# Tuning a nanobody against a bacterial thioredoxin family protein

The target is a bacterial thioredoxin family protein: MQQDQATPIVNNQNQAEPSKQAGEYLAFSEQAFNSSTNQRILFFHAPWCPQCRDLDKDISANTVPAGVTIFKTDFDSSQDLKKKYGVTQQTTVVLVDSNGNLVKKFVAYDSPTLKSVVTNLL

The starting nanobody, numbered sequentially along its chain, is: QVQLQESGGGLVQAGGSLRLSCAASGSTSNIEYMGWYRQAPGKQREFVAISYEGKGHYAGSVKGRFTISRDNAKNTVYLQMNSLEPEDTAVYYCNVYAGDREYWGQGTQVTVSA

The predicted pose of the binder on its target:
């Protein structure tokens, strides 16, 4: 059965041998982000934005693909990350490589579903 | 069902100020937020400022220079733009979310000359 520990932010290195970890939906923290071995997506979420709340609900109600971690990242307070990845709108999702460099960006505002995020970033 | 009337755009020299207004009329019960986005030629539309639950939220590029305010009795949102820079040149769009629907104004041009 799946060992998904989606709520805790600590990356558990006790796993025995899976070649691919469960999908996760976590609050952004530098510790969790930097220690993750999954493909990493940042979701820039603003609590005042209904479309952000819709995407948050849809991710929470569905299964994030194995090998992927989505980090719920606060749009209002994440100035350095927004600058680094060129994020100018809420409900933007960003895929990064293993070094944390931008791979692809998608503004999910008009289609705020996990399916659209997966289709457009992965 | 909501109509938006924008005003206050124009031409101003760098360092100057402008005040934008957007009045919402029609079915204006349940306005959740009111605010502003902008789009410069050849660029994506970008968030500028939103008034939500009595609090202003701002893009980093305008924080400290722009102030959003809202007169709930008139269903009108204002954007006070101070210390304008040429990079602020764009069409500014009023954006209102009310009754589970999103509304956009026609836009007003702001041009900041060097």
């Amino acid at each position: 059965m799946q060992q998904d520990q989606a709520t805790p932010i600590v990356n558990n290195q006790n796993q025995a041998e899976p070649s691919k970890q469960a999908g996760e939906y976590l609050a952004f923290s530098e510790q969790a982000f930097n220690s993750s071995t999954n493909q990493r997506i940042l979701f820039f979420h603003a609590p005042w934005c209904p479309q952000c709340r819709d995407l948050d609900k849809d991710i929470s109600a569905n299964t994030v693909p194995a090998g992927v971690t989505i980090f719920k990242t606060d749009f209002d307070s994440s100035q350095d990350l927004k600058k680094k990845y060129g994020v100018t709108q809420q409900t933007t999702v960003v895929l990064v490589d293993s070094n944390g460099n931008l791979v692809k960006k998608f503004v999910a505002y008009d289609s705020p579903t996990l399916k659209s995020v997966v289709t457009n970033l992965l | 069902q909501v109509q938006l009337q924008e005003s206050g755009g124009g031409l101003v020299q760098a360092g100057g100020s402008l005040r934008l207004s957007c009045a919402a009329s029609g079915s204006t019960s349940n306005i959740e937020y009111m605010g502003w986005y902008r789009q410069a030629p050849g660029k994506q539309r970008e968030f500028v400022a939103i008034s939500y639950e009595g609090k202003g939220h701002y893009a980093g590029s305008v924080k400290g220079r722009f102030t959003i305010s809202r007169d709930n009795a008139k269903n009108t949102v204002y954007l006070q733009m101070n210390s304008l820079e040429p990079e602020d040149t764009a069409v500014y769009y009023c954006n209102v979310y009310a009754g589970d629907r999103e509304y956009w104004g026609q836009g007003t041009q702001v041009t900041v000359s060097a």

All structures and binding outcomes here come from predicted complexes, not from measurement.

## The CDR loops at target Trp48, Pro50 and Arg53

The first design combines p.Tyr33Arg and p.Tyr52Arg in the binder. Tyr33 in CDR1 rests on target Pro50, and Tyr52 in CDR2 lies against target Trp48. Predicted affinity worsens, so the starting nanobody remains the template, the best design so far. The variant cannot be placed reliably, but two flexible, charged side chains are probably poor replacements for rings covering nonpolar surface.

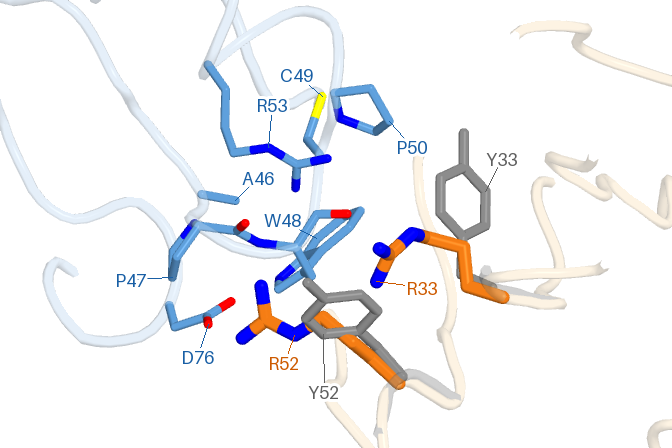
Substitutions p.Tyr33Arg and p.Tyr52Arg are overlaid on the template's pose, with old side chains gray, new ones orange and target residues, including Trp48 and Pro50, blue. Here and below, any dashes link polar atoms that lie close in one sampled model; the text counts only contacts that most of the models share.

In CDR1, p.Glu32Leu replaces the binder's salt-bridge partner for target Arg53. With leucine introduced, computed affinity falls. No dependable pose emerges, though losing the charge pair is a plausible cause.

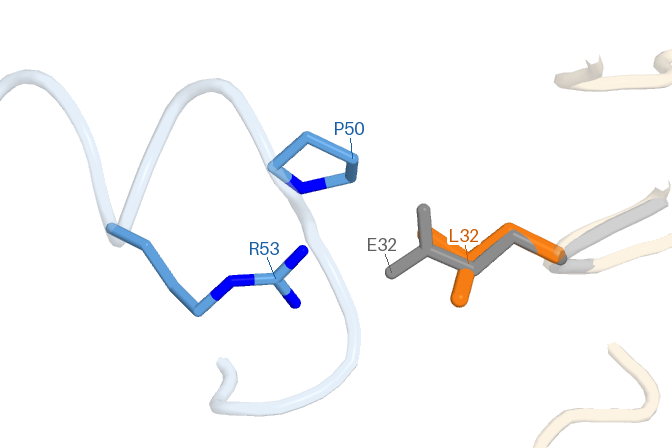
Substitution p.Glu32Leu is overlaid on the template's pose beside target Pro50 and Arg53.

The next design pairs p.Tyr52Trp, at the contact with target Trp48, with p.Glu102Trp in CDR3, where the glutamate touches and hydrogen-bonds to target Tyr109. Against the template, binding is predicted to be about unchanged, and neither substitution is kept. The pose is uncertain, and the two could be individually harmless or could offset each other.

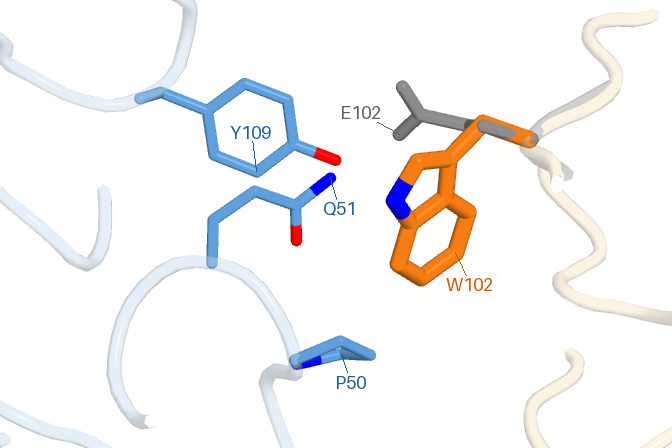
Substitution p.Glu102Trp is overlaid on the template's pose near target Pro50, Gln51 and Tyr109.

Also in CDR3, p.Tyr97Ile removes a ring that leans on target Pro50. In this binder it impairs predicted binding. There is no trustworthy pose to inspect, but a branched aliphatic side chain may fit against proline less well than a flat ring.

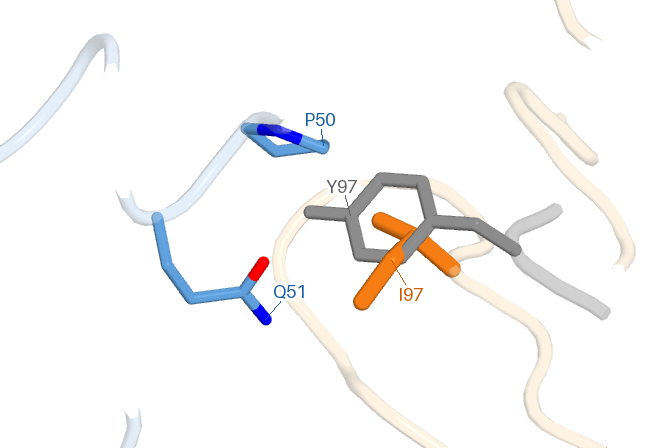
Substitution p.Tyr97Ile is shown with target Pro50 and Gln51.

Now p.Tyr52Arg comes alone, replacing the binder tyrosine beside target Trp48. This variant is expected to bind more weakly than the template. Its contacts are unresolved, but the substitution is unfavorable even with binder Tyr33 intact, presumably because aromatic packing is lost.

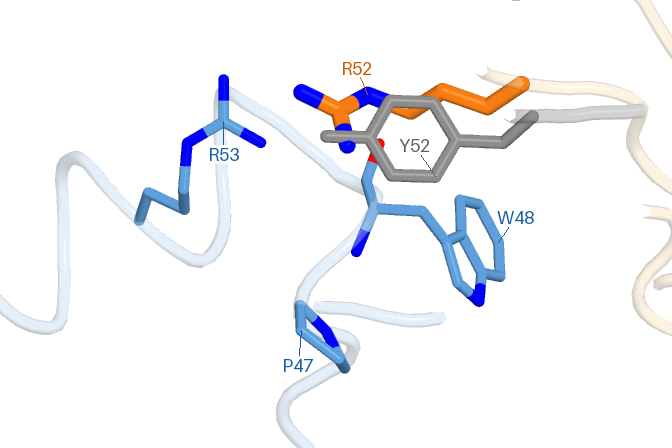
Substitution p.Tyr52Arg is shown with target Pro47, Trp48 and Arg53.

Another design joins p.Tyr33Gly, removing the ring on target Pro50, to p.His57Tyr in CDR2, where the histidine touches target Trp48 and Asp76 and hydrogen-bonds to the latter. Predicted affinity improves greatly, and this becomes the template.

Binder Gly33 makes no steady contact, while Tyr57 keeps both packing partners without the hydrogen bond. Elsewhere, binder Tyr97 reaches target Trp48, and framework Gln44 meets target Thr88 and hydrogen-bonds to the backbone of target Gly86. The larger ring and the room left by glycine may let the nanobody seat better, but neither substitution can be credited alone.

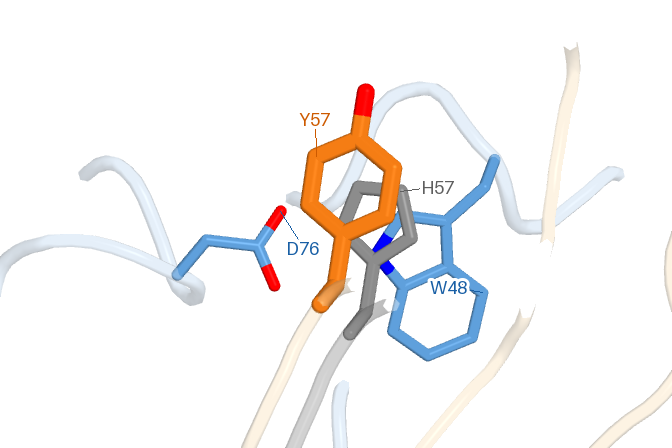
Substitution p.His57Tyr is shown with target Trp48 and Asp76.

Within CDR2, p.Ile50Phe alters another contact with target Trp48, and its companion p.Ala59Thr alters a residue with no stable partner. With both introduced, modelled affinity falls sharply, and they are dropped. Phenylalanine may crowd the tryptophan, although without a reliable pose or separate variants the threonine cannot be excluded.

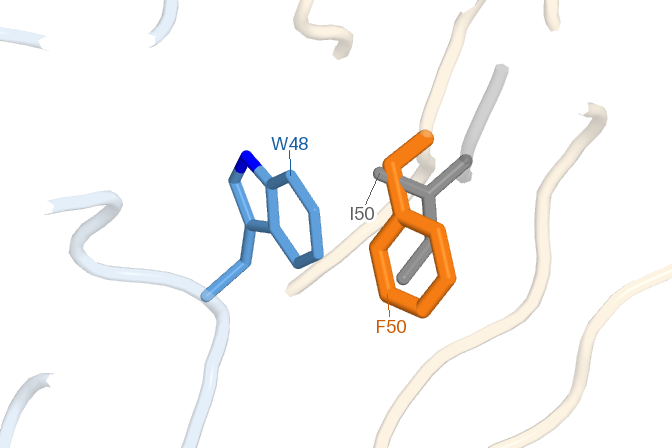
Substitution p.Ile50Phe is shown with target Trp48.

## CDR3 at target Tyr109 and CDR2 at target Trp48

The substitution p.Glu102Pro removes the binder glutamate that lies against target Tyr109 and hydrogen-bonds to it. It is predicted to make a better binder than the template and is carried forward. Proline keeps the packing without the hydrogen bond, and binder Asp100 gains contact with target Pro50 and a salt bridge to target Arg53. Binder Tyr97 loses its contact with target Trp48 and a hydrogen bond to target Gln90. Proline restricts the backbone, so it may favor a CDR3 shape that fits better overall.

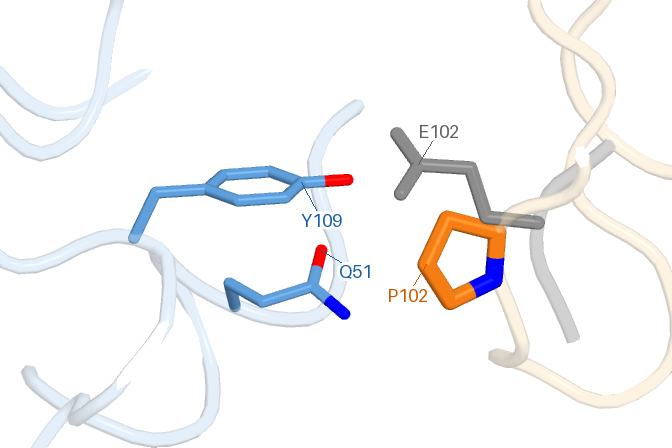
Substitution p.Glu102Pro is shown with target Gln51 and Tyr109.

Back in CDR2, p.Tyr52Asp exchanges the ring on target Trp48 for a short acid. In this template it severely impairs computed binding. No convincing pose results; aspartate probably covers little of the indole and is costly to shield from water.

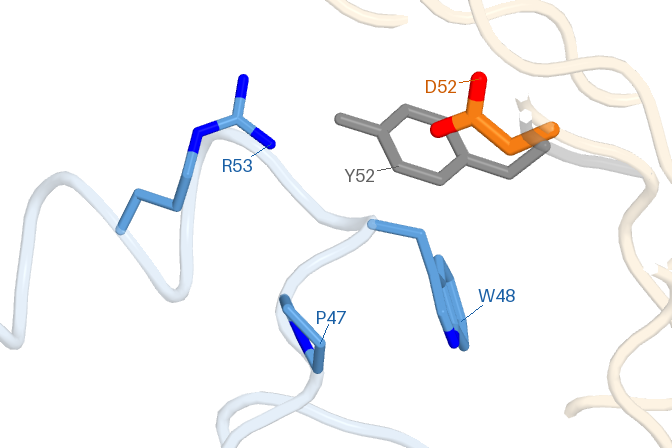
Substitution p.Tyr52Asp is overlaid on the template's pose near target Pro47, Trp48 and Arg53.

Nearby, p.Tyr57Met replaces the binder ring lying against target Trp48 and Asp76. The variant is expected to bind far more weakly than the template. Methionine touches the same residues, while binder Tyr97 regains target Trp48 and binder Pro102 loses target Tyr109. These changes hardly explain so large a loss, though a flexible chain may pack less snugly than a rigid ring.

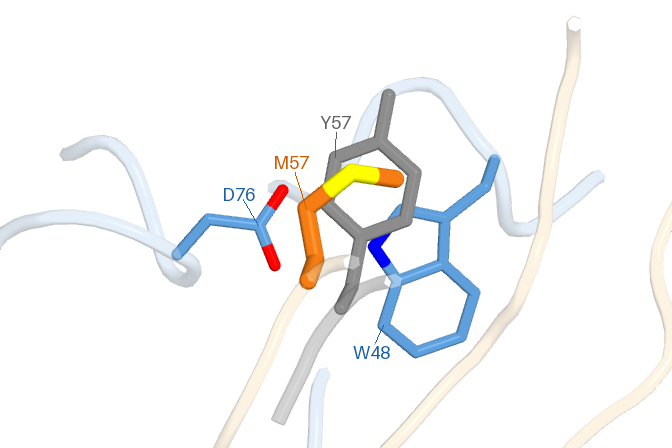
Substitution p.Tyr57Met is shown with target Trp48 and Asp76.

With p.Tyr97His, the binder gives up a tyrosine that now rests on target Pro50 and hydrogen-bonds to target Tyr109. Predicted affinity improves, and the design becomes the template. Histidine retains only the proline contact. Given the earlier isoleucine result, a flat ring seems useful here, and a compact one may fit best.

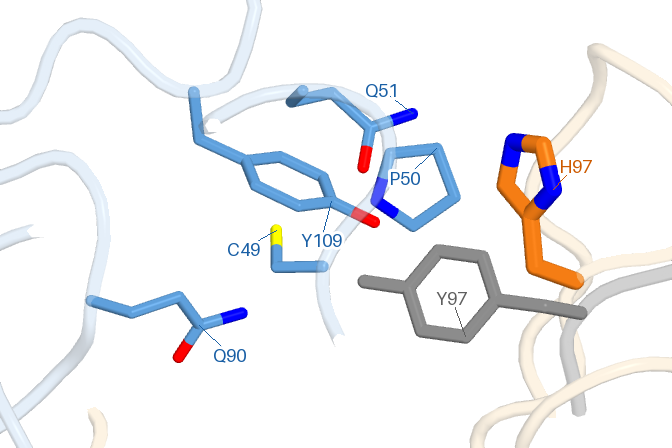
Substitution p.Tyr97His is shown with target Pro50, Gln90 and Tyr109.

## CDR1 and the neighboring loops around target Arg53

In CDR1, p.Ser29Phe enlarges a residue with no consistent target contact. With it introduced, computed affinity holds steady, and the template stays. The phenylalanine finds no steady partner either, which likely explains the indifference. Hydrogen bonds appear between binder Gln44 and target Thr88 and, through backbone, between binder Asp100 and target Gln51, without evident benefit.

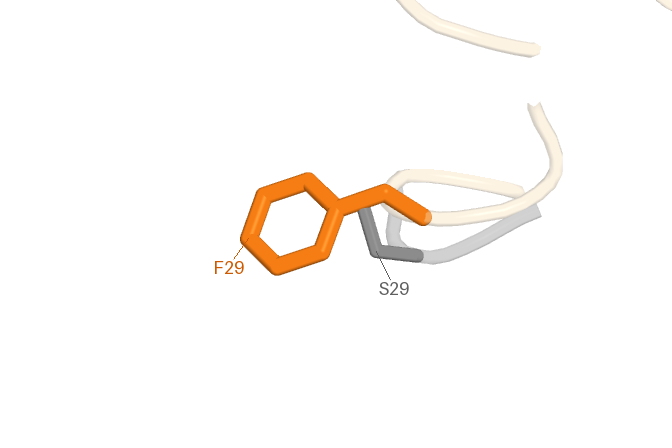
Substitution p.Ser29Phe is shown with no target residue close enough to draw.

The substitution p.Glu32Tyr again removes the binder carboxylate paired with target Arg53. Against the template, it is predicted to give a much poorer binder. Tyrosine only grazes target Pro50, and a new hydrogen bond from binder Gln44 to target Thr88 apparently cannot make up for the salt bridge.

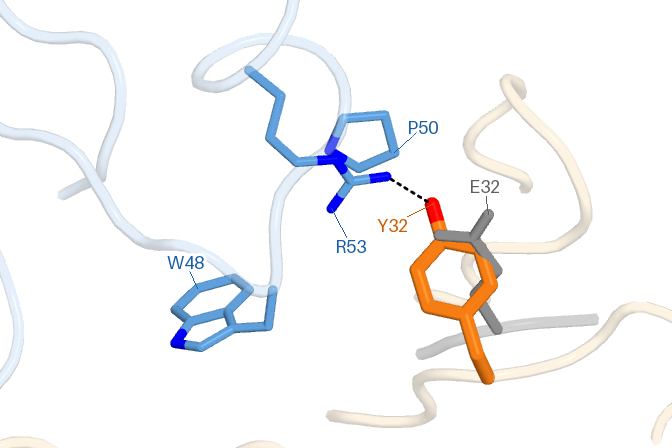
Substitution p.Glu32Tyr is shown with target Trp48, Pro50 and Arg53.

Next, p.Lys55Arg changes a CDR2 residue with no steady contact, while p.His97Tyr restores the larger ring at target Pro50. Together they impair predicted binding and are not kept. Binder Arg55 remains unengaged. Binder Tyr97 keeps the proline contact and hydrogen-bonds to target Gln90 and Tyr109, but framework Tyr37 and Trp104 lose their respective packing on those residues. Since histidine alone was favorable, the reversal is the likelier cause, perhaps by displacing these neighbors.

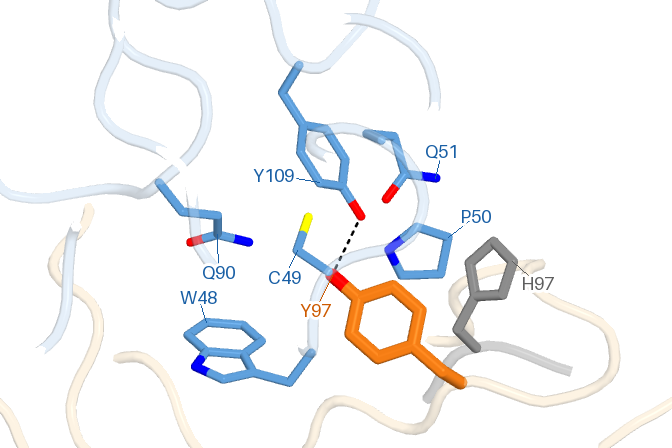
Substitution p.His97Tyr is shown with target Pro50, Gln90 and Tyr109.

The substitution p.Tyr52Arg returns on the current template, whose tyrosine still lies against target Trp48. The variant is expected to bind far more weakly. It again lacks a credible pose, and the gains elsewhere seem not to have made this ring dispensable.

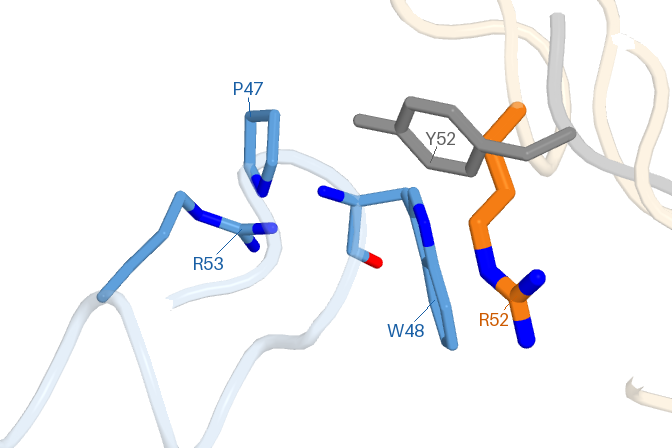
Substitution p.Tyr52Arg is shown beside target Pro47, Trp48 and Arg53.

In a paired design, p.Glu32Asp shortens the binder acid facing target Arg53, and p.Tyr57Phe takes the hydroxyl off the ring touching target Trp48 and Asp76. Predicted affinity worsens greatly. The salt bridge survives, but Phe57 loses target Asp76 and the pose shifts. Framework Tyr37 leaves target Gln90 for Gln51 and Tyr109. Binder Arg45 loses a backbone hydrogen bond with target Thr88, while binder Phe47 gains one with target Gln89. Shortening either side chain could have drawn the nanobody out of place.

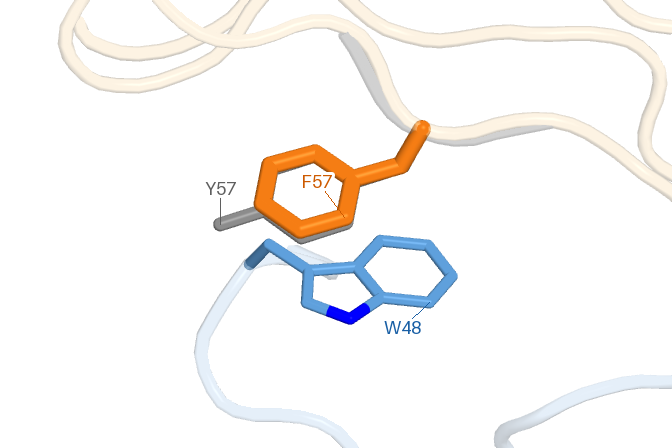
Substitution p.Tyr57Phe is shown beside target Trp48, with the template overlaid on the new pose.

## The whole interface

The best design carries p.Tyr33Gly, p.His57Tyr, p.Tyr97His and p.Glu102Pro. Its interface is modelled with confidence, and it is predicted to bind far better than the starting nanobody.

Its sequence is: QVQLQESGGGLVQAGGSLRLSCAASGSTSNIEGMGWYRQAPGKQREFVAISYEGKGYYAGSVKGRFTISRDNAKNTVYLQMNSLEPEDTAVYYCNVHAGDRPYWGQGTQVTVSA

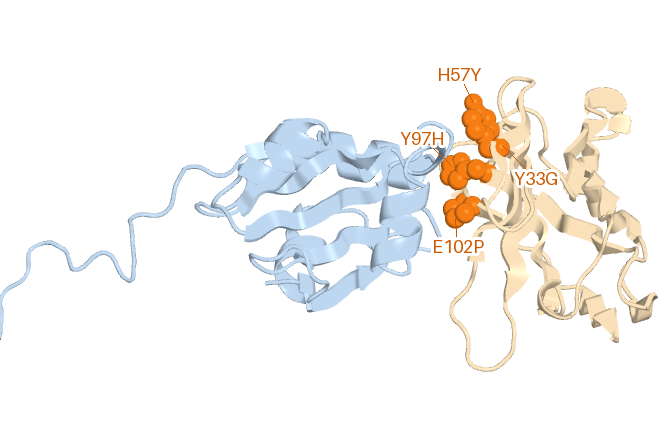
The final complex is shown with the target pale blue, the binder pale orange and side chains that differ from the start as orange spheres.

The predictions favor a binder that surrounds target Trp48 with Phe47, Ile50, Tyr52 and Tyr57, the last also reaching target Asp76. They favor glutamate at binder position 32 for target Arg53 and a compact histidine ring at 97 for target Pro50. Proline is preferred at 102, possibly for loop shape, while glycine at 33 is supported only alongside Tyr57.

The framework, never substituted here, supplies the rest. Binder Gln44 through Phe47 run along target Thr88, binder Phe47 also meets target Phe75, binder Tyr37 holds target Gln90, and binder Trp104 lies against target Tyr109.

The predictions disfavor charge at binder position 52, leucine or tyrosine at 32, methionine at 57 and isoleucine at 97. They also disfavor Phe50 with Thr59, and even the conservative pairing of Asp32 with Phe57. Well-fitted packing and the Glu32 salt bridge appear to matter more than extra side-chain hydrogen bonds, since every predicted gain gives up such a bond at a substituted position.